Designing an antibody Fv against ketohydroxyglutarate aldolase from Ornithinimicrobium cerasi

Target sequence: MTSRRVTVTVDDGHVDAVLDVAAELARRGMTVESVLQALGIVTGTADHPEELRDVPGVLSVDAEQDVRLAPPGADVQAAEVSPDG

Starting design, each chain numbered sequentially: VH: DVQLQESGPSLVKPSQTLSLTCSVTGDSDSSVSDSWIRKFPGNRLEYMGFVPSSSNAHYNPSLKSRISITRDTSKNQYYLDLNSVTTEDTATYYCANDRATYWGQGTLVTVSA VL: DIVLTQSPATLSVTPGNSVSLSCRASQSVIFLLHWYQQKSHESPRLLIKYASSLLSGIPSRFSGSGSGTDFTLSINSVETEDFGMYFCQQDYTPIETFGGGTKLEIK

Backbone model:
Amino acid sequence: MTSRRVTVTVDDGHVDAVLDVAAELARRGMTVESVLQALGIVTGTADHPEELRDVPGVLSVDAEQDVRLAPPGADVQAAEVSPDG
Amino acid sequence: DVQLQESGPSLVKPSQTLSLTCSVTGDSDSSVSDSWIRKFPGNRLEYMGFVPSSSNAHYNPSLKSRISITRDTSKNQYYLDLNSVTTEDTATYYCANDRATYWGQGTLVTVSA
Amino acid sequence: DIVLTQSPATLSVTPGNSVSLSCRASQSVIFLLHWYQQKSHESPRLLIKYASSLLSGIPSRFSGSGSGTDFTLSINSVETEDFGMYFCQQDYTPIETFGGGTKLEIK
């Protein structure tokens, strides 16, 4: 199973609160890659993003979908070969 | 402030279950997660597991299948059970809050025939 | 699993001198690295959280630095009450791990 990239928004901009939330996210299975304290944002990856929403202080959890590159035969053309899903 | 206190037997025979209780008191009214950590002879610390306030316990894989951490929120008590102990489980056992900011006094448990 | 390697294992120091204790992680823990002190017959006491944030009530002679994989605890002008064990601990993974400890002893 591929981990999904997630962006977690923290509901309080207090410096210690954001770090505390990041630590709890990590304990709940998030691989934390960055903490943007001034913005209240924690980014990383998680196998089970839905479990992160219960962490105290979390305002939202936004998980990205996997993005596949166009097949080599469909090389990135400006035409309608843009098969983004 | 939060205060934690471990209680239970100090001597357990091999193959038995080690059972300890963590009693939590203090100003905090929060449903605090409980953690168990042990310190072996020779000063090595091992995180055993924790039980969050709202979900299932998480256990160190090295203790998987032998460990159970449960709670009674009405008593502010948490319970550690470690099955099938051997002399290698001799250690000082601590309970702590989920971020290990507050620790109990620790209780030495000796596993000996 | 994240292994925390502390060095040296034992550090002998004369009170008044300054020391630095090292903790190296086998992979990045960003800044989710904490330092504990444990004196004989006492429970561990949290000194520093998140690599560098000194807890309230801890003397200012203690400080922490580092990020990623390399972390340092520094004690300026060691006092006799500072002797004991020092452990680093990470909570970057669901099951936290501790370093093997550094014993700070009187020279």

All structures and binding changes here are computed predictions, and none has been checked by measurement.

1. Problem: After light-chain K49F/Y50D, how well does the binder bind? Solution: Probably less well than the starting design, which remains the working design. Light-chain Y50 in CDR-L2 lies against target L19 and D20, hydrogen-bonding to both, while framework K49 grazes D20. The variant cannot be placed reliably. Losing a ring and a positive charge while adding an acid near target D20 is a plausible cause.

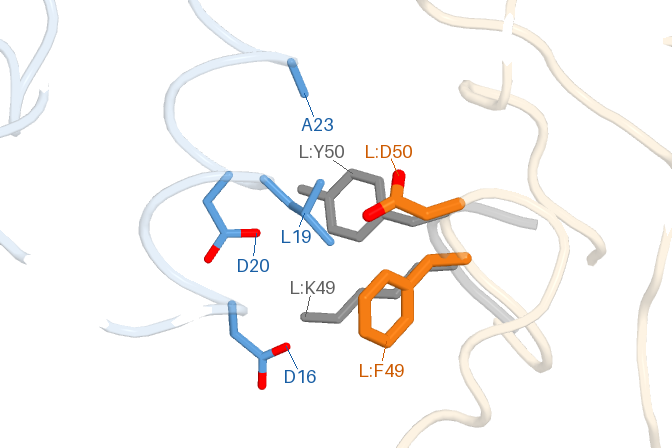
Light-chain K49F/Y50D laid onto the earlier pose near target D16, L19, D20 and A23, with old side chains gray, new ones orange and target residues blue. These views use one predicted model apiece and draw its polar contacts as dashes; a bond that most other predictions lack is treated as absent in the text.

2. Problem: Is heavy-chain P52L/S54T with light-chain P94V better, worse or the same for binding? Solution: About the same by prediction, so the working design stays. In CDR-H2, heavy-chain L52 only brushes target R28, as proline did, and also E24, while T54 loses serine's faint contact. In CDR-L3, light-chain V94 is looser against target R27 than proline. New contacts to R27 from heavy-chain S33 and R99 may compensate.

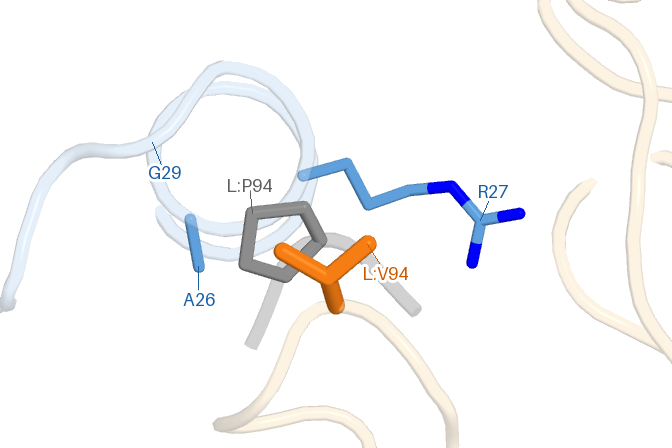
Light-chain P94V beside target A26, R27 and G29.

3. Problem: With light-chain Y50R/P94S, does the binder become less sticky? Solution: Yes, it is predicted to, and both substitutions are dropped. Arginine might seem to suit target D20, but it replaces the ring covering L19 and D20, while serine removes the proline resting on target R27. No dependable pose emerges to show which matters more.

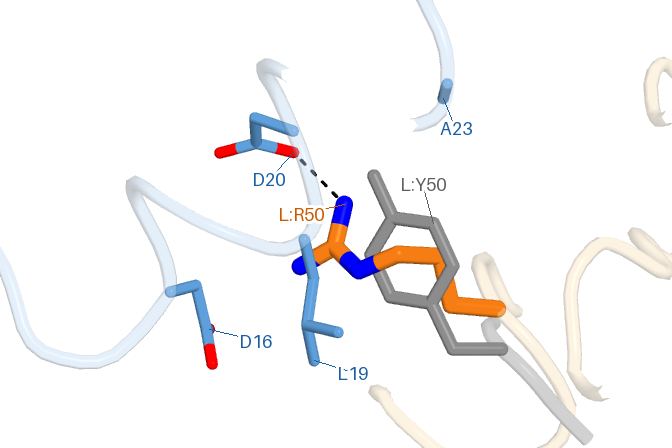
Light-chain Y50R beside target D16, L19, D20 and A23.

4. Problem: Is heavy-chain F50S with light-chain F31W/L32Y expected to keep, gain or lose binding? Solution: It is likely to lose binding and is set aside. In the working design, heavy-chain F50 lies against target R27. In CDR-L1, light-chain F31 meets target L19 and V35, and L32 meets A23. The variant's placement is uncertain, but it may strip cover from R27 while crowding the nonpolar patch.

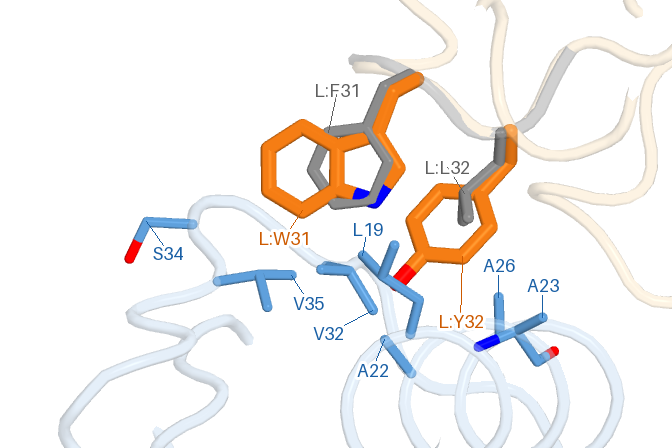
Light-chain F31W/L32Y laid onto the earlier pose near target L19, A23, V32 and V35.

5. Problem: How well does the binder bind after heavy-chain P52F/H58N? Solution: Probably better, and this becomes the working design. Heavy-chain F52 settles against target R28, which proline hardly reached, and N58 hydrogen-bonds to the target R27 backbone, where histidine had no stable contact. Aromatic rings suit arginine's flat, charged end, although either substitution could be responsible. Light-chain K49 also gains a salt bridge to target D20, and heavy-chain S33 a hydrogen bond to R27.

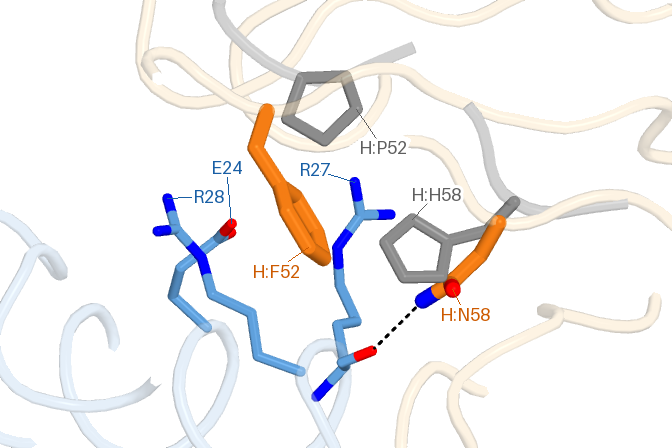
Heavy-chain P52F/H58N beside target E24, R27 and R28.

6. Problem: Is heavy-chain R99K with light-chain I30L/D91E better, worse or the same? Solution: Predicted to be worse, so it is not kept. Heavy-chain R99 in CDR-H3 forms salt bridges with target D20 and E24 and rests on A23 and R27, whereas lysine here merely skims D20. Light-chain L30 preserves contact with target V32, and E91 sits closer to A23 and R27. That apparently cannot offset the lost charge pairing.

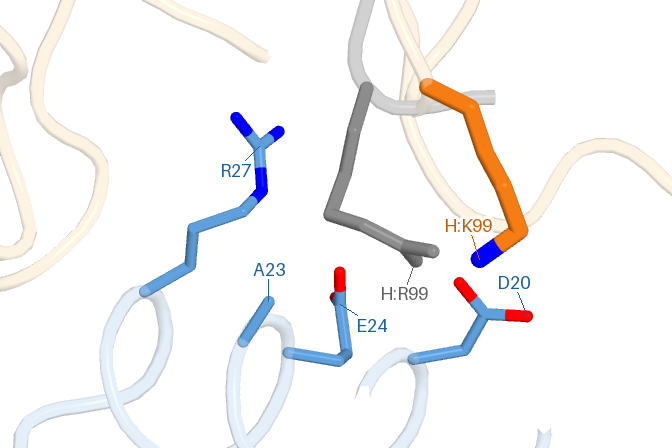
Heavy-chain R99K beside target D20, A23, E24 and R27.

7. Problem: Does light-chain I30L/F31K/T93Y make the binder less sticky? Solution: No, it is predicted to become stickier, and this is the new working design. Light-chain L30 still meets target V32, but K31 gives up phenylalanine's contacts with L19 and V35, and Y93 makes no lasting contact. Elsewhere, heavy-chain F52 gains target R27 and light-chain P94 gains A26. The substituted residues' own contacts do not explain the improvement.

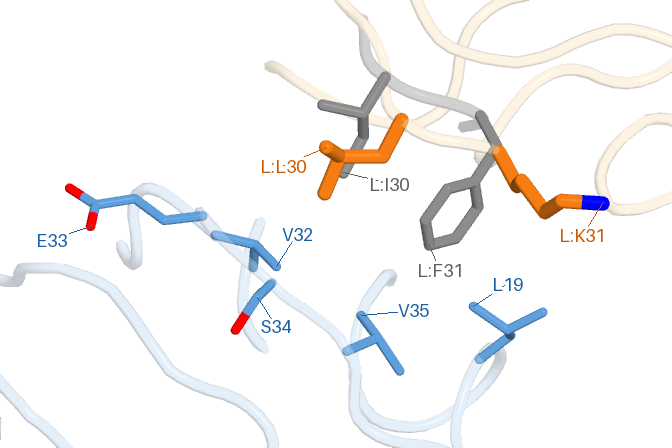
Light-chain I30L/F31K near target L19, V32, E33, S34 and V35.

8. Problem: Should heavy-chain V32E/D98A with light-chain D91E keep, gain or lose binding? Solution: A loss is likely, and the working design stands. Heavy-chain V32 in CDR-H1 rests on target E24 and P56, while glutamate holds neither, perhaps repelled by E24. Heavy-chain A98 only grazes target R27, and neighboring R99 loses its hold on A23, E24 and R27. Light-chain E91 moves closer to target A23, seemingly too small a return.

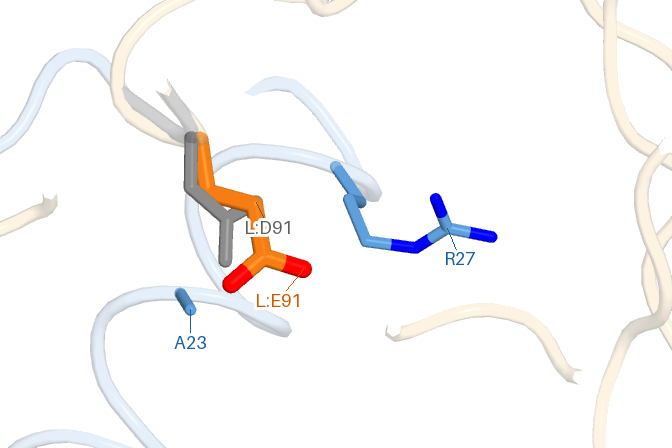
Light-chain D91E beside target A23 and R27.

9. Problem: After heavy-chain S31T with light-chain Y50W/P94T, how well does the binder bind? Solution: Probably far less well, so it is discarded. Heavy-chain S31 only brushes target P56, and light-chain P94 rests on A26. Tryptophan keeps light-chain position 50 aromatic but is bulkier and lacks the hydroxyl, which may spoil the fit at target L19 and D20. With no trustworthy pose, this remains an inference.

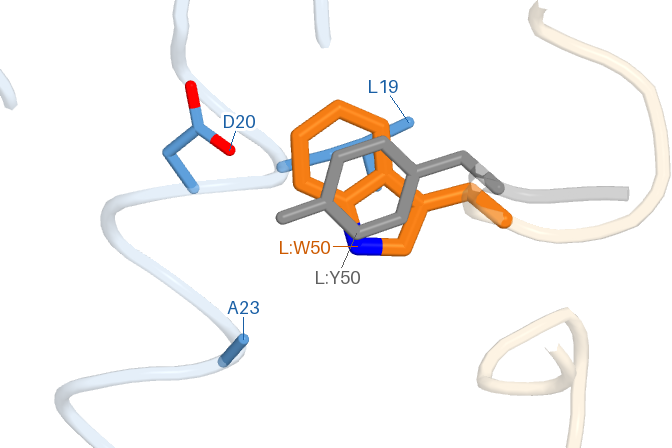
Light-chain Y50W laid onto the earlier pose near target L19, D20 and A23.

10. Problem: Is heavy-chain S33D/F50S with light-chain Y92M better, worse or the same? Solution: Far worse in the prediction, and it is not adopted. Heavy-chain D33 turns a hydrogen bond to target R27 into a salt bridge, but also sits near the like-charged E24. Heavy-chain S50 scarcely reaches R27. Light-chain M92 still touches target V32 but loses tyrosine's hydrogen bond to its backbone. These costs appear to outweigh the new bridge.

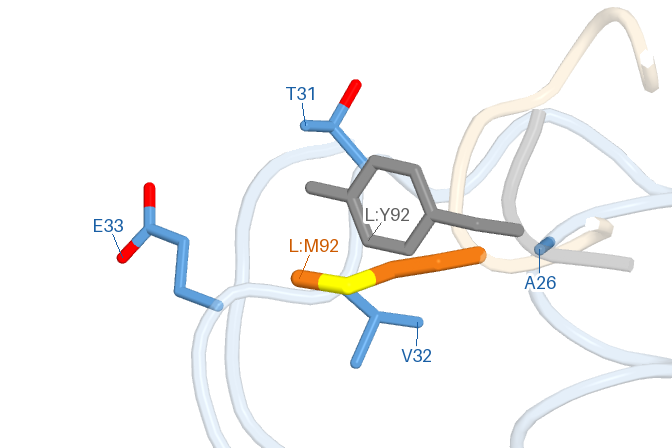
Light-chain Y92M beside target A26, T31, V32 and E33.

11. Problem: With heavy-chain V32E/R99K and light-chain E96P, is the binder less sticky? Solution: Yes, by prediction, so nothing carries forward. Heavy-chain K99 keeps the salt bridge to target E24, but E32 loses valine's snug fit against E24 and P56. Light-chain P96 removes the CDR-L3 glutamate paired with target R27. Light-chain D91 picks up a bridge to R27, apparently without making up the losses.

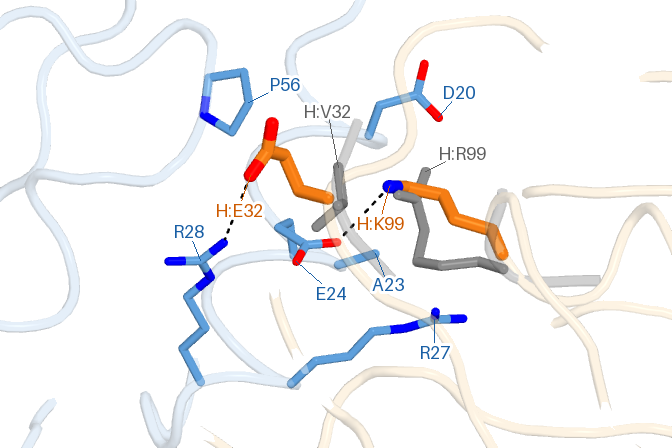
Heavy-chain V32E/R99K near target D20, E24, R27, R28 and P56.

12. Problem: Is heavy-chain S33E/F52D with light-chain E96R expected to keep, gain or lose binding? Solution: It is likely to lose a great deal and is dropped. All three original residues engage target R27: heavy-chain S33 by a hydrogen bond, F52 with its ring and light-chain E96 by a salt bridge. The variant has no reliable pose. Facing R27 with another arginine and placing acids near target E24 could both be costly.

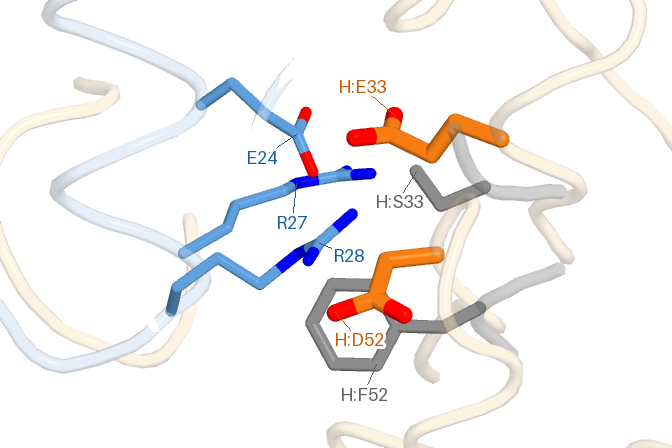
Heavy-chain S33E/F52D laid onto the earlier pose near target E24, R27 and R28.

13. Problem: How well does the binder bind after heavy-chain D98A with light-chain K31L? Solution: Probably much less well, leaving the working design unchanged. Light-chain L31 reaches target L19, which lysine did not. Heavy-chain D98 has no stable target contact and alanine makes only faint ones, yet R99 slips off target A23 and R27. As in variant 8, this suggests that the aspartate helps position CDR-H3.

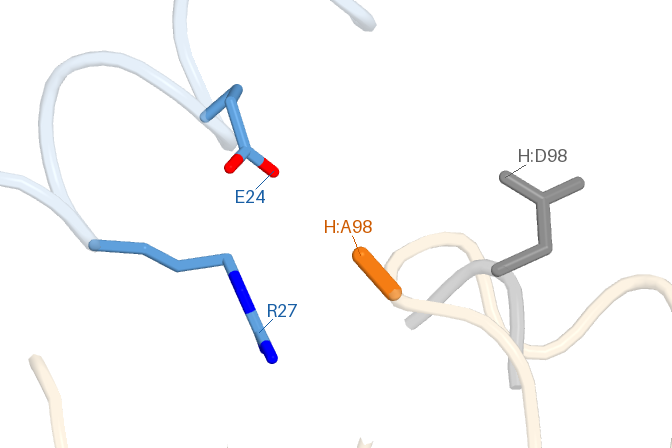
Heavy-chain D98A beside target E24 and R27.

14. Problem: Is heavy-chain S33P with light-chain Y92K better, worse or the same? Solution: Predicted to be far worse, so it is set aside. Proline cannot donate the hydrogen bond that heavy-chain S33 gives target R27, and it may distort CDR-H1. Lysine replaces the light-chain tyrosine that lies against target V32 and bonds to its backbone. The pose is too uncertain to separate these effects.

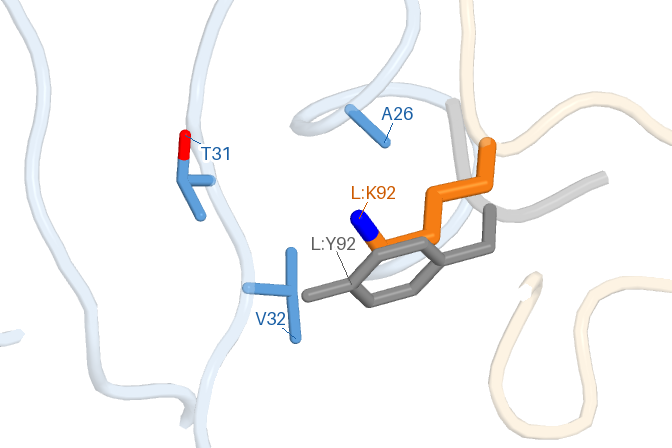
Light-chain Y92K beside target A26, T31 and V32.

15. Problem: Does heavy-chain R99K with light-chain K31L/Y92K make the binder less sticky? Solution: No, it is predicted to be stickier and becomes the working design. Heavy-chain K99 keeps the bridge to target E24 and lies against D20 instead of A23 and R27. Light-chain L31 adds nonpolar contact with target L19, while K92 retains both of tyrosine's interactions with V32. Heavy-chain S35 gains a hydrogen bond to target R27. Each substitution appeared earlier in a losing variant, so its companions seem to matter.

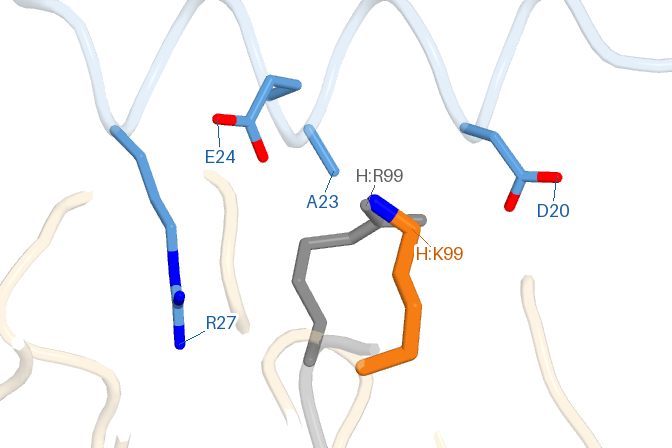
Heavy-chain R99K beside target D20, A23, E24 and R27.

16. Problem: Should light-chain L30I/L31I/L32F keep, gain or lose binding? Solution: A large loss is likely, and it is not kept. Light-chain I30 grazes only target E33, where leucine skimmed V32 through V35, and I31 still meets L19. Light-chain F32 extends leucine's contact with target L19 to A22, A23 and V35. The contacts do not explain the loss, though the larger ring or branched isoleucines may strain CDR-L1.

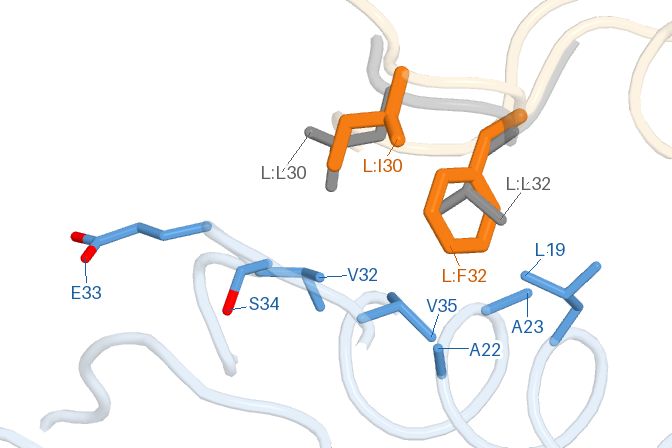
Light-chain L30I/L32F near target L19, A22, A23 and V32 through V35.

The best design is variant 15, predicted to bind far better than the start, with a confidently modelled interface. It carries heavy-chain P52F/H58N/R99K and light-chain I30L/F31L/Y92K/T93Y.

Final sequence: VH: DVQLQESGPSLVKPSQTLSLTCSVTGDSDSSVSDSWIRKFPGNRLEYMGFVFSSSNANYNPSLKSRISITRDTSKNQYYLDLNSVTTEDTATYYCANDKATYWGQGTLVTVSA VL: DIVLTQSPATLSVTPGNSVSLSCRASQSVLLLLHWYQQKSHESPRLLIKYASSLLSGIPSRFSGSGSGTDFTLSINSVETEDFGMYFCQQDKYPIETFGGGTKLEIK

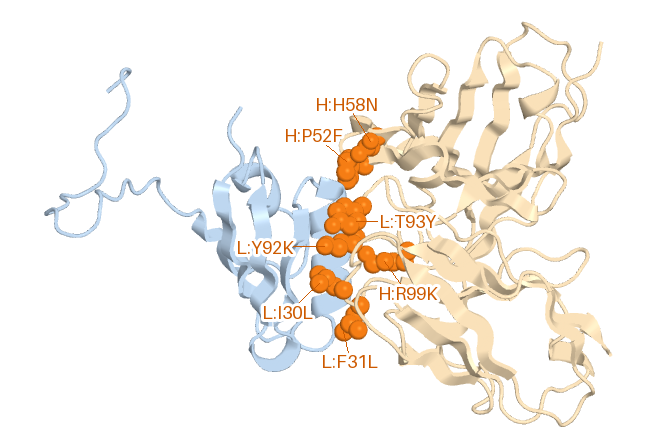
The whole final complex, with the target pale blue, the binder pale orange and side chains that differ from the start as orange spheres.

The predictions favor a binder that surrounds target R27. Aromatic heavy-chain F50 and F52 lie against it, with F52 also covering R28. Heavy-chain S35, Y47 and the D98 backbone supply hydrogen bonds, and acidic light-chain E96 supplies a salt bridge. Light-chain P94 rests on target A26 and R27.

On the acidic side of the same helix, target D20 and E24 favor a positive side chain at heavy-chain 99, with tyrosine at light-chain 50 bonding to D20 and covering L19. Target L19 also suits leucines at light-chain 31 and 32. At light-chain 92, either tyrosine or lysine can lie against target V32 and bond to its backbone.

The predictions disfavor replacing light-chain Y50 or E96, shrinking heavy-chain F50, removing heavy-chain D98, adding acids at heavy-chain 32 or 33 near target E24, and putting aromatic rings at light-chain 32. Because every variant combines substitutions, these are patterns across variants, and no single position's effect is isolated.